Side-chain replacements in a minibinder against a Blautia PadR regulator

The surface this binder covered was mostly hydrophobic: leucine, isoleucine and phenylalanine side chains on helices and loops, bordered by polar and charged groups. It belonged to a PadR family transcriptional regulator from Blautia, and the binder was a helical protein of 92 residues. All structures came from modelling, and every effect on binding was a prediction made from them, with nothing measured.

Here is the target sequence, possibly one domain of the full protein: MGEKTLRLDIISMIILKLLSGKEAYAYEIMQEMDQTFNGLLTIQRGTIYPALYRMEEEGLITGQKRLTGKRMERVYYHIEPKGYEELEKLSKKCLELTETLQFFLKQDQGFTSDMRNVK

And here is the starting binder: SLNDFNKKYAPAIPILIAILLQLIQLAKKKGYKDLADELKDLLEKFVRAVAEGNEKDVKRYAKIINELFEDQEKNDDDDEALRAIYRRLQQQ

The predicted pose of the binder on its target:
């Protein structure tokens, strides 16, 4: 019970969310991150590829070779049913963590709702 | 405008905050009290910059958070990750 890991797998959550919308190969995943986050959150190539291997080993995603154009082979990843389940768990944990922040920041001395309502 | 700022960065800001929060919790769990305090200070600065719509500061702090996250992802061992993170913060 008190030995639950506190480490949130942010990389898996982001990749699963992006793949829940469409299949993509690694470069497209990185491009979609840049477009979605407007460059504010960045994830390096050296982090993405190991994460994709790990997630495939865990059965969350599956890579499939596909031709792009006539002469390019790329590995397209798609999310599996287990991946949707994991995405739901990770999203809930992330939300709970940010709700804890809001409670913590509002409990800081001098920043209660009563102070904001002092007219 | 603050509304345009929120629309642009809304997807990233909660994730960046979550990264810091889990690092703070990990640092506390592993006994890295000074690091936990430094991470809390960074979180407070980032949240303030977001609340003020200060795009320059939001980008500056986000860059640091991205680097800390990279340090964590490169190291499977939590103590090694936290030591790399602490070293990086000392160089800021």
């Amino acid at each position: 019970m008190g030995e639950k890991t506190l480490r949130l797998d942010i990389i898996s959550m982001i990749i699963l969310k992006l793949l829940s919308g469409k299949e993509a190969y690694a470069y497209e995943i990185m491009q979609e991150m840049d477009q979605t986050f407007n460059g504010l959150l960045t994830i390096q190539r050296g982090t993405i590829y190991p994460a994709l291997y790990r997630m495939e080993e865990e059965g969350l995603i599956t890579g499939q070779k596909r031709l792009t154009g006539k002469r390019m082979e790329r590995v397209y990843y798609h999310i599996e049913p287990k991946g949707y389940e994991e995405l739901e768990k990770l999203s809930k944990k992330c939300l709970e963590l940010t709700e804890t922040l809001q409670f913590f920041l509002k409990q800081d001395q001098g920043f209660t709702s009563d102070m904001r309502n002092v007219k | 405008s603050l509304n345009d700022f929120n629309k642009k960065y809304a997807p990233a800001i909660p994730i960046l905050i979550a990264i810091l929060l889990q690092l703070i919790q990990l640092a506390k769990k592993k006994g890295y009290k000074d690091l936990a305090d430094e991470l809390k200070d960074l979180l407070e600065k980032f949240v303030r910059a977001v609340a003020e719509g200060n795009e320059k500061d939001v980008k500056r702090y986000a860059k640091i958070i991205n680097e800390l996250f990279e340090d964590q992802e490169k190291n499977d061992d939590d103590d090694e990750a936290l030591r790399a993170i602490y070293r990086r913060l000392q160089q800021q």

The binder's first helix lay across the target's Ile10, Phe37, Leu40 and Leu41 and reached Leu97 and Leu101. Its third helix ran past the target's Leu40, Ile11 and Thr47. Each step altered the current lead, initially this starting design, and was compared with it.

The first step put proline in place of Glu70, in the binder's third helix. Computed binding went down sharply. The glutamate had rested against the target's Gln44 and hydrogen-bonded to Thr47, whereas the variant could not be placed reliably on the target. Proline lacks the backbone NH that a helix uses for hydrogen bonding, so it may have distorted this one.

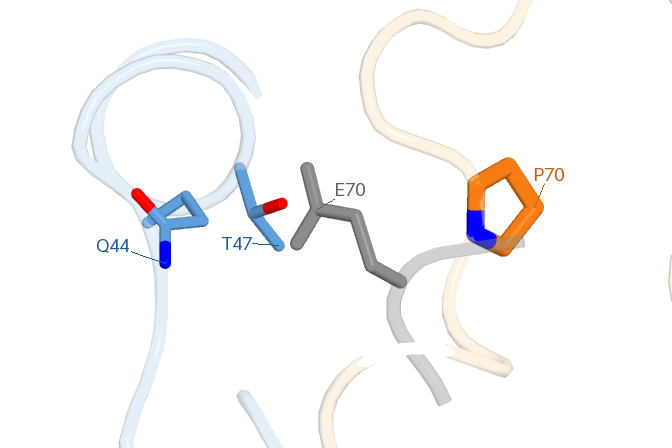
Proline (new side chain, orange) in place of Glu70 (old side chain, gray), laid onto the earlier pose, with the target's Gln44 and Thr47 in blue. Only one of the repeated predictions is pictured each time, with dashes for its possible hydrogen bonds; the text counts only contacts that most of the models share.

Next came tyrosine in place of Ile19, in the first helix, and computed binding fell a long way. Isoleucine had sat against the target's Ile10; tyrosine only grazed Leu6. The binder shifted, its Phe69 lost the target's Ile10, and its Asp78 lost a salt bridge to Arg7. The ring was probably too large for the space.

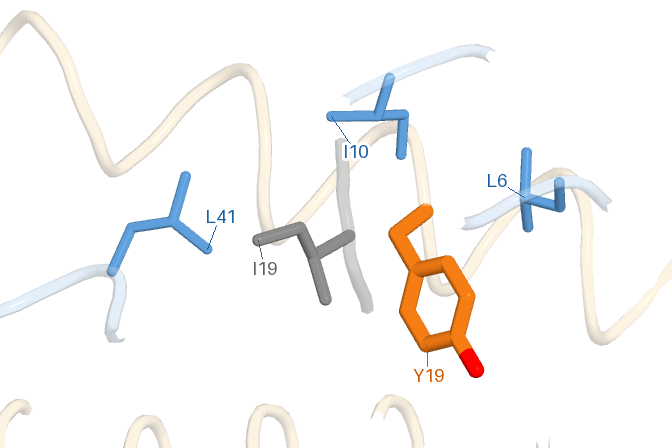
Tyrosine in place of Ile19, with the target's Leu6, Ile10 and Leu41.

Leucine in place of Ile15, in the same helix, left computed binding about level. It kept the target's Ile14, Phe37 and Leu41 but let go of Ile10. Elsewhere, polar links to the target's Arg7 disappeared, while the binder's Gln22 gained a hydrogen bond to the backbone of the target's Leu8. This hydrophobic patch seemed to accept either isomer, and the lead stayed the same.

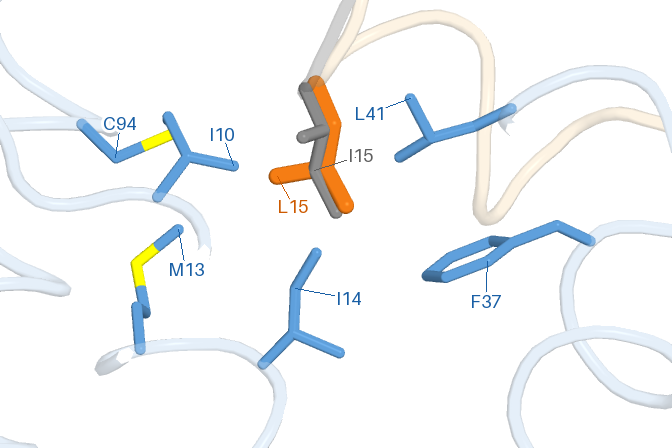
Leucine in place of Ile15, among target residues including Ile10, Ile14, Phe37 and Leu41.

With phenylalanine in place of Ala12, a helical turn earlier, computed binding dropped steeply. The alanine's methyl group had nestled against the target's Phe37 and Leu40, and the variant had no dependable bound position. Where a helix approaches so closely, an aromatic ring may simply have nowhere to go.

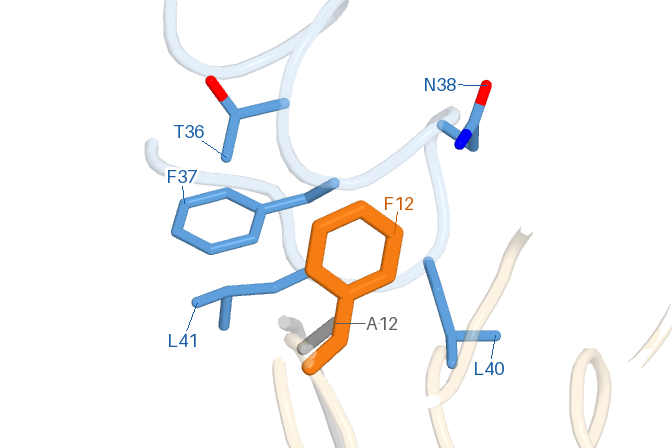
Phenylalanine in place of Ala12, laid onto the earlier pose beside the target's Phe37 and Leu40.

The following step tried leucine in place of Ile19. Computed binding went down. Leucine still touched the target's Ile10 and added Leu6 and Arg7, but the binder shifted, parting its Phe69 from Ile10 and its Asn66 from Leu41. As with tyrosine, the neighbors suffered, suggesting that isoleucine's particular shape helped seat the binder.

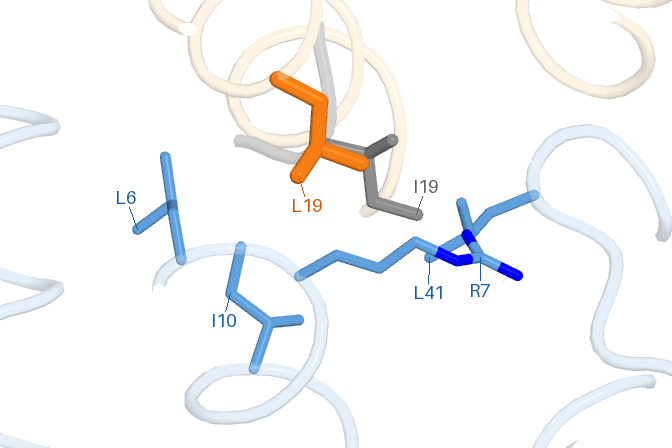
Leucine in place of Ile19, with the target's Leu6, Arg7, Ile10 and Leu41.

Arginine in place of Glu73, in the third helix, lowered computed binding. Glutamate had touched the target's Ile11 and Thr47; arginine kept only Thr47, and the salt bridge from the binder's Asp78 to Arg7 was lost. A positive charge was plausibly unwelcome so near the target's own Arg7 and Arg54.

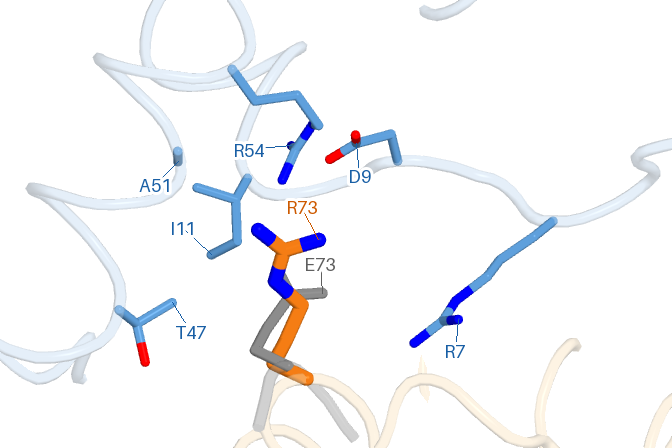
Arginine in place of Glu73, with target residues including Arg7, Ile11, Thr47 and Arg54.

Then came lysine in place of Ala12, with a large fall in computed binding. Alanine's snug fit against the target's Phe37 and Leu40 gave way to a complex that could not be modelled with confidence. Lysine is flexible, but it probably crowded the site as phenylalanine had, while also bringing a charge to an oily surface.

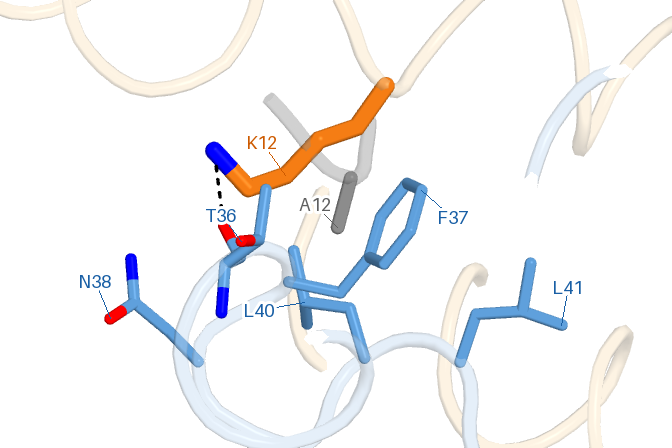
Lysine in place of Ala12, near the target's Phe37, Leu40 and Leu41.

Valine in place of Tyr9, early in the first helix, sent computed binding down. Tyrosine had covered the target's Asn38 and Leu40, while valine reached only Leu40. The binder's Leu16 and Val58 also came away from Leu40, and its Asn66 lost a hydrogen bond to that residue's backbone. The ring may have helped hold this target loop against the binder.

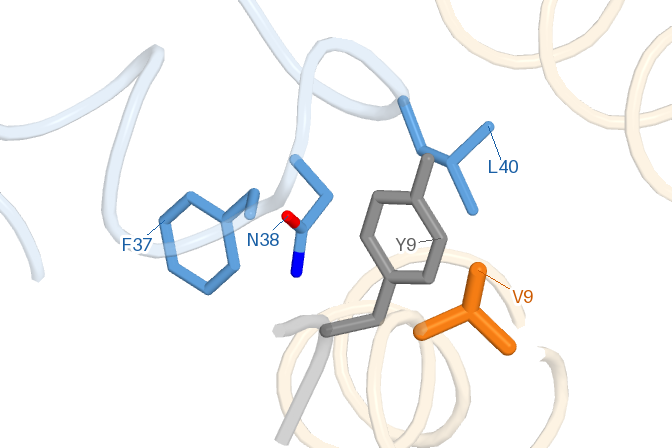
Valine in place of Tyr9, with the target's Phe37, Asn38 and Leu40.

The next step combined tyrosine in place of Leu16 with glycine in place of Ala18, both in the first helix. Computed binding went down heavily. Leu16 had lain against the target's Leu40 and Leu41, and Ala18 had only brushed Leu8, Ile10, Cys94 and Leu97. No trustworthy arrangement emerged for the variant. Tyrosine could have crowded the leucines and glycine could have loosened the helix, but their effects could not be separated.

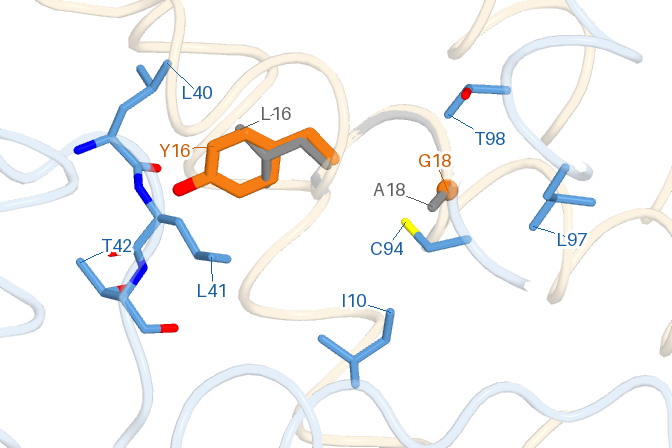
Tyrosine in place of Leu16 and glycine in place of Ala18, laid onto the earlier pose near the target's Ile10, Leu40, Leu41 and Leu97.

For glutamate in place of Tyr9, computed binding was far lower. Like valine, glutamate kept the target's Leu40 but missed Asn38, and again the binder's Leu16 and Val58 lost Leu40. The backbone hydrogen bond from the binder's Lys8 to Asn38 went too. Losing the ring probably hurt both variants, and a charge beside the leucine may explain the steeper fall here.

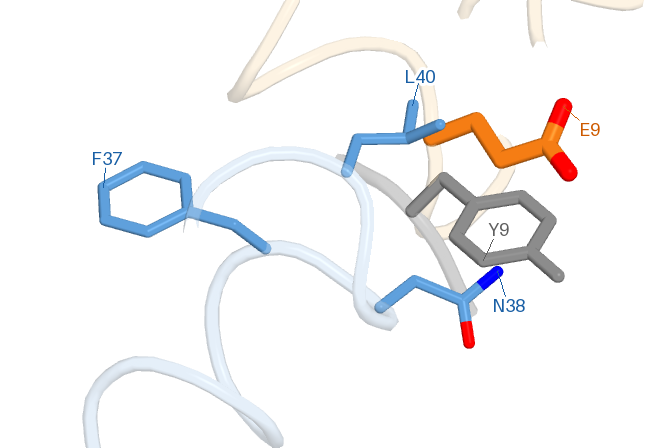
Glutamate in place of Tyr9, with the target's Phe37, Asn38 and Leu40.

Aspartate in place of Gln25, in the first helix, came together with leucine in place of Phe69, in the third. Computed binding hardly moved. Glutamine had only skimmed the target's Leu97, and aspartate found no lasting partner. Leucine kept the target's Ile11 but gave up Ile10, so a smaller hydrophobic group appeared adequate in this pairing. Neither replacement was carried forward.

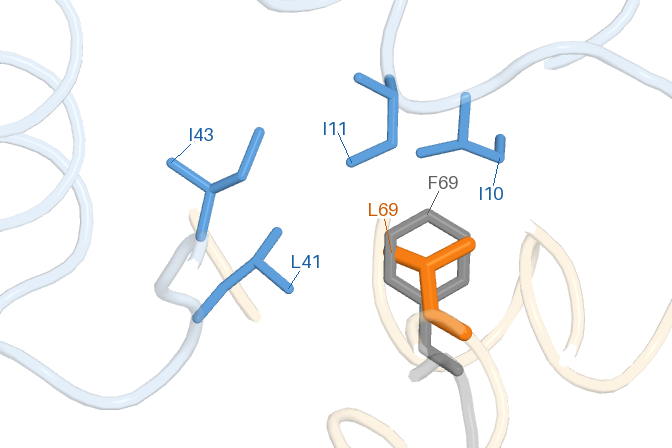
Leucine in place of Phe69, with the target's Ile10, Ile11, Leu41 and Ile43.

Another step paired alanine in place of Leu21, in the first helix, with aspartate in place of Glu70. Computed binding went up, and this became the current lead. Leucine had touched the target's Leu97 and Leu101, whereas alanine kept only Leu97, and the binder's Ile17 also lost Leu101. Aspartate hydrogen-bonded to the target's Gln44, where glutamate had bonded to Thr47. These contacts did not readily explain the gain, and neither replacement could be credited alone.

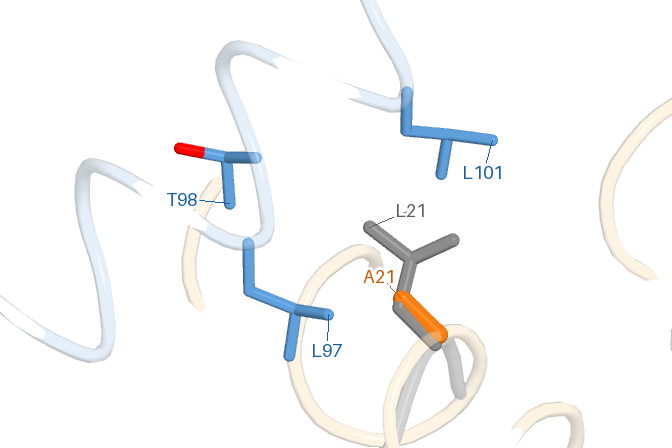
Alanine in place of Leu21, facing the target's Leu97, Thr98 and Leu101.

Isoleucine in place of Glu73 followed, and computed binding rose. In the current lead, glutamate made only glancing contact with the target's Ile11 and Thr47. Isoleucine settled against both and reached Leu8. Elsewhere some contacts were traded, with the binder's Phe69 gaining Leu41 and its Pro11 losing Thr36. Taken with the arginine result, this suggested a spot better suited to a branched hydrophobic group than to either charge. The isoleucine was kept.

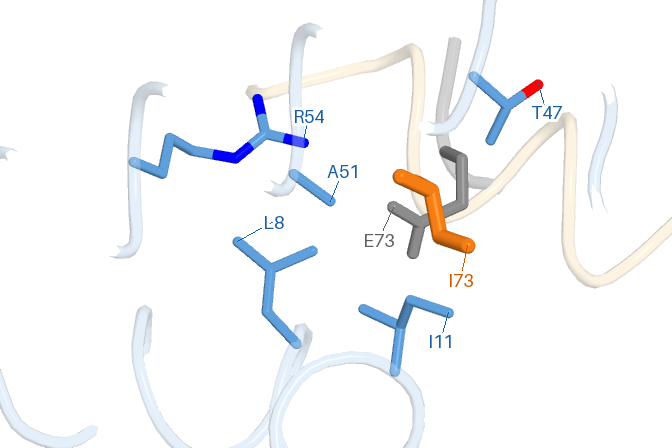
Isoleucine in place of Glu73, with target residues including Leu8, Ile11 and Thr47.

Serine in place of Asp70 made little difference to computed binding. Aspartate by now lay against the target's Gln44 and Thr47, and serine retained just Thr47. A negative charge therefore seemed dispensable here, consistent with proline having acted through the backbone. The current lead kept its aspartate.

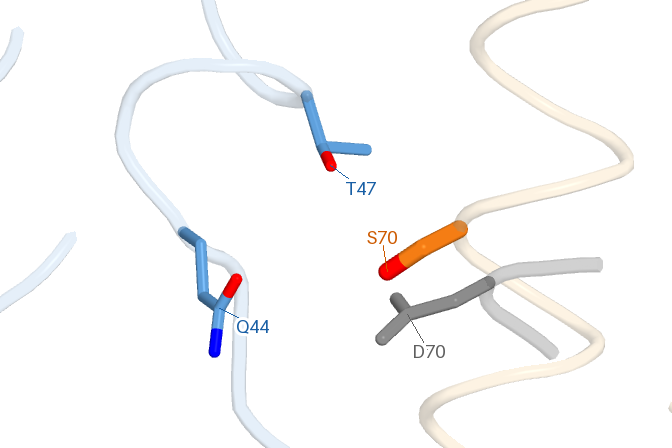
Serine in place of Asp70, beside the target's Gln44 and Thr47.

With leucine in place of Lys74, at the end of the third helix, computed binding went up. Lysine had touched only the target's Thr47, while leucine added Pro50. The binder's Ile19 also gained Leu41, although its Asn66 lost the hydrogen bond to Leu40's backbone. Leucine likely suited the nonpolar proline ring and threonine methyl group, and it joined the current lead.

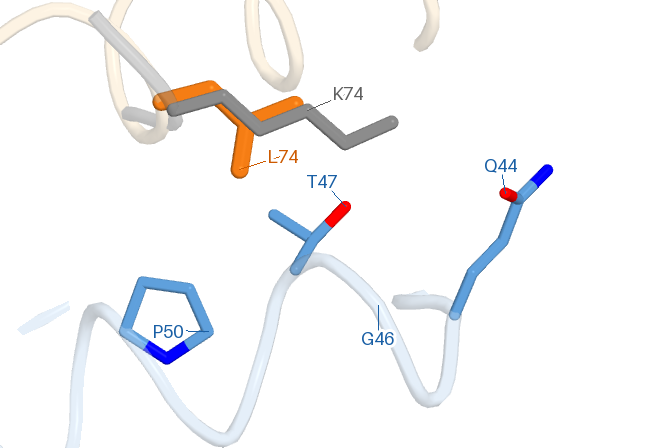
Leucine in place of Lys74, with the target's Gln44, Gly46, Thr47 and Pro50.

Leucine in place of Ala12 brought a steep decline in computed binding. Alanine had still been tucked against the target's Phe37 and Leu40, and the variant found no convincing seat. Aromatic, charged and aliphatic side chains had now all fared alike here, pointing to size as the shared problem.

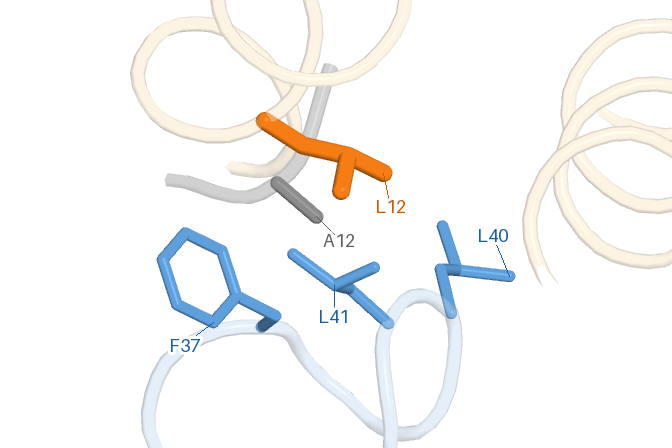
Leucine in place of Ala12, with the target's Phe37, Leu40 and Leu41.

Then leucine in place of Ala18 was combined with alanine in place of Glu44, in the second helix. Computed binding held roughly steady. Leucine pressed against the target's Leu97 and Leu101, where Ala18 had made only faint contacts, but the binder's Ala21 lost Leu97 and its Leu43 lost Leu101. Ala44 gave up glutamate's contact with the target's Phe111. Gains and losses may have cancelled, and the pair was not kept.

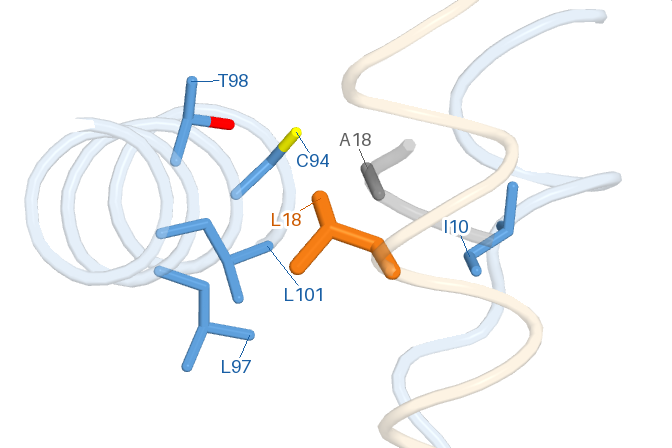
Leucine in place of Ala18, with target residues including Cys94, Leu97 and Leu101.

The best design overall thus carried alanine in place of Leu21, aspartate in place of Glu70, isoleucine in place of Glu73 and leucine in place of Lys74. Its computed binding was far above that of the start, and its interface was modelled with confidence.

Its sequence was: SLNDFNKKYAPAIPILIAILAQLIQLAKKKGYKDLADELKDLLEKFVRAVAEGNEKDVKRYAKIINELFDDQILNDDDDEALRAIYRRLQQQ

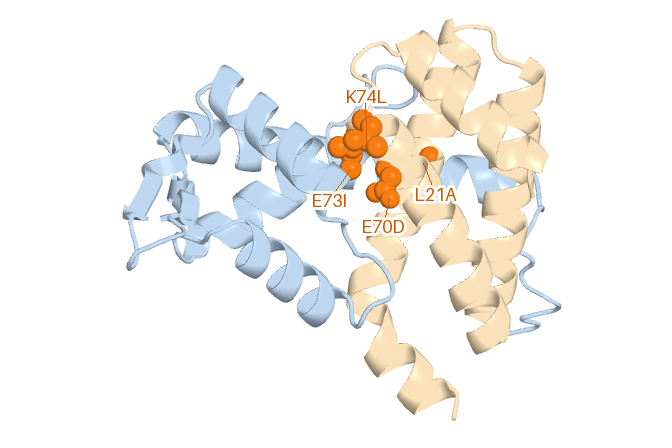
The whole final complex, with the target in pale blue, the binder in pale orange and the side chains that differ from the start as orange spheres.

So what did this target want? The predictions favored a closely fitted hydrophobic face on the binder's first helix: tyrosine at 9 over the target's Leu40, a tiny alanine at 12 against Phe37 and Leu40, isoleucine or leucine at 15, and isoleucine at 19 against Ile10. The binder's Leu16 completed that face, though it was never varied alone.

On the third helix, the predictions favored isoleucine at 73 against the target's Ile11 and Thr47, and leucine at 74 against Thr47 and Pro50. Position 70 accepted a small polar residue, charged or neutral, and Ala21 on the first helix was supported only in combination with Asp70. Salt bridges lined the modelled rim, from the binder's Lys40, Asp76 and Asp78 to the target's Asp108, Arg54 and Arg7 respectively, but were not tested directly.

What the predictions argued against was bulk at 12, a reshaped side chain at 19, a smaller or acidic residue at 9, a charge at 73, and proline within the third helix.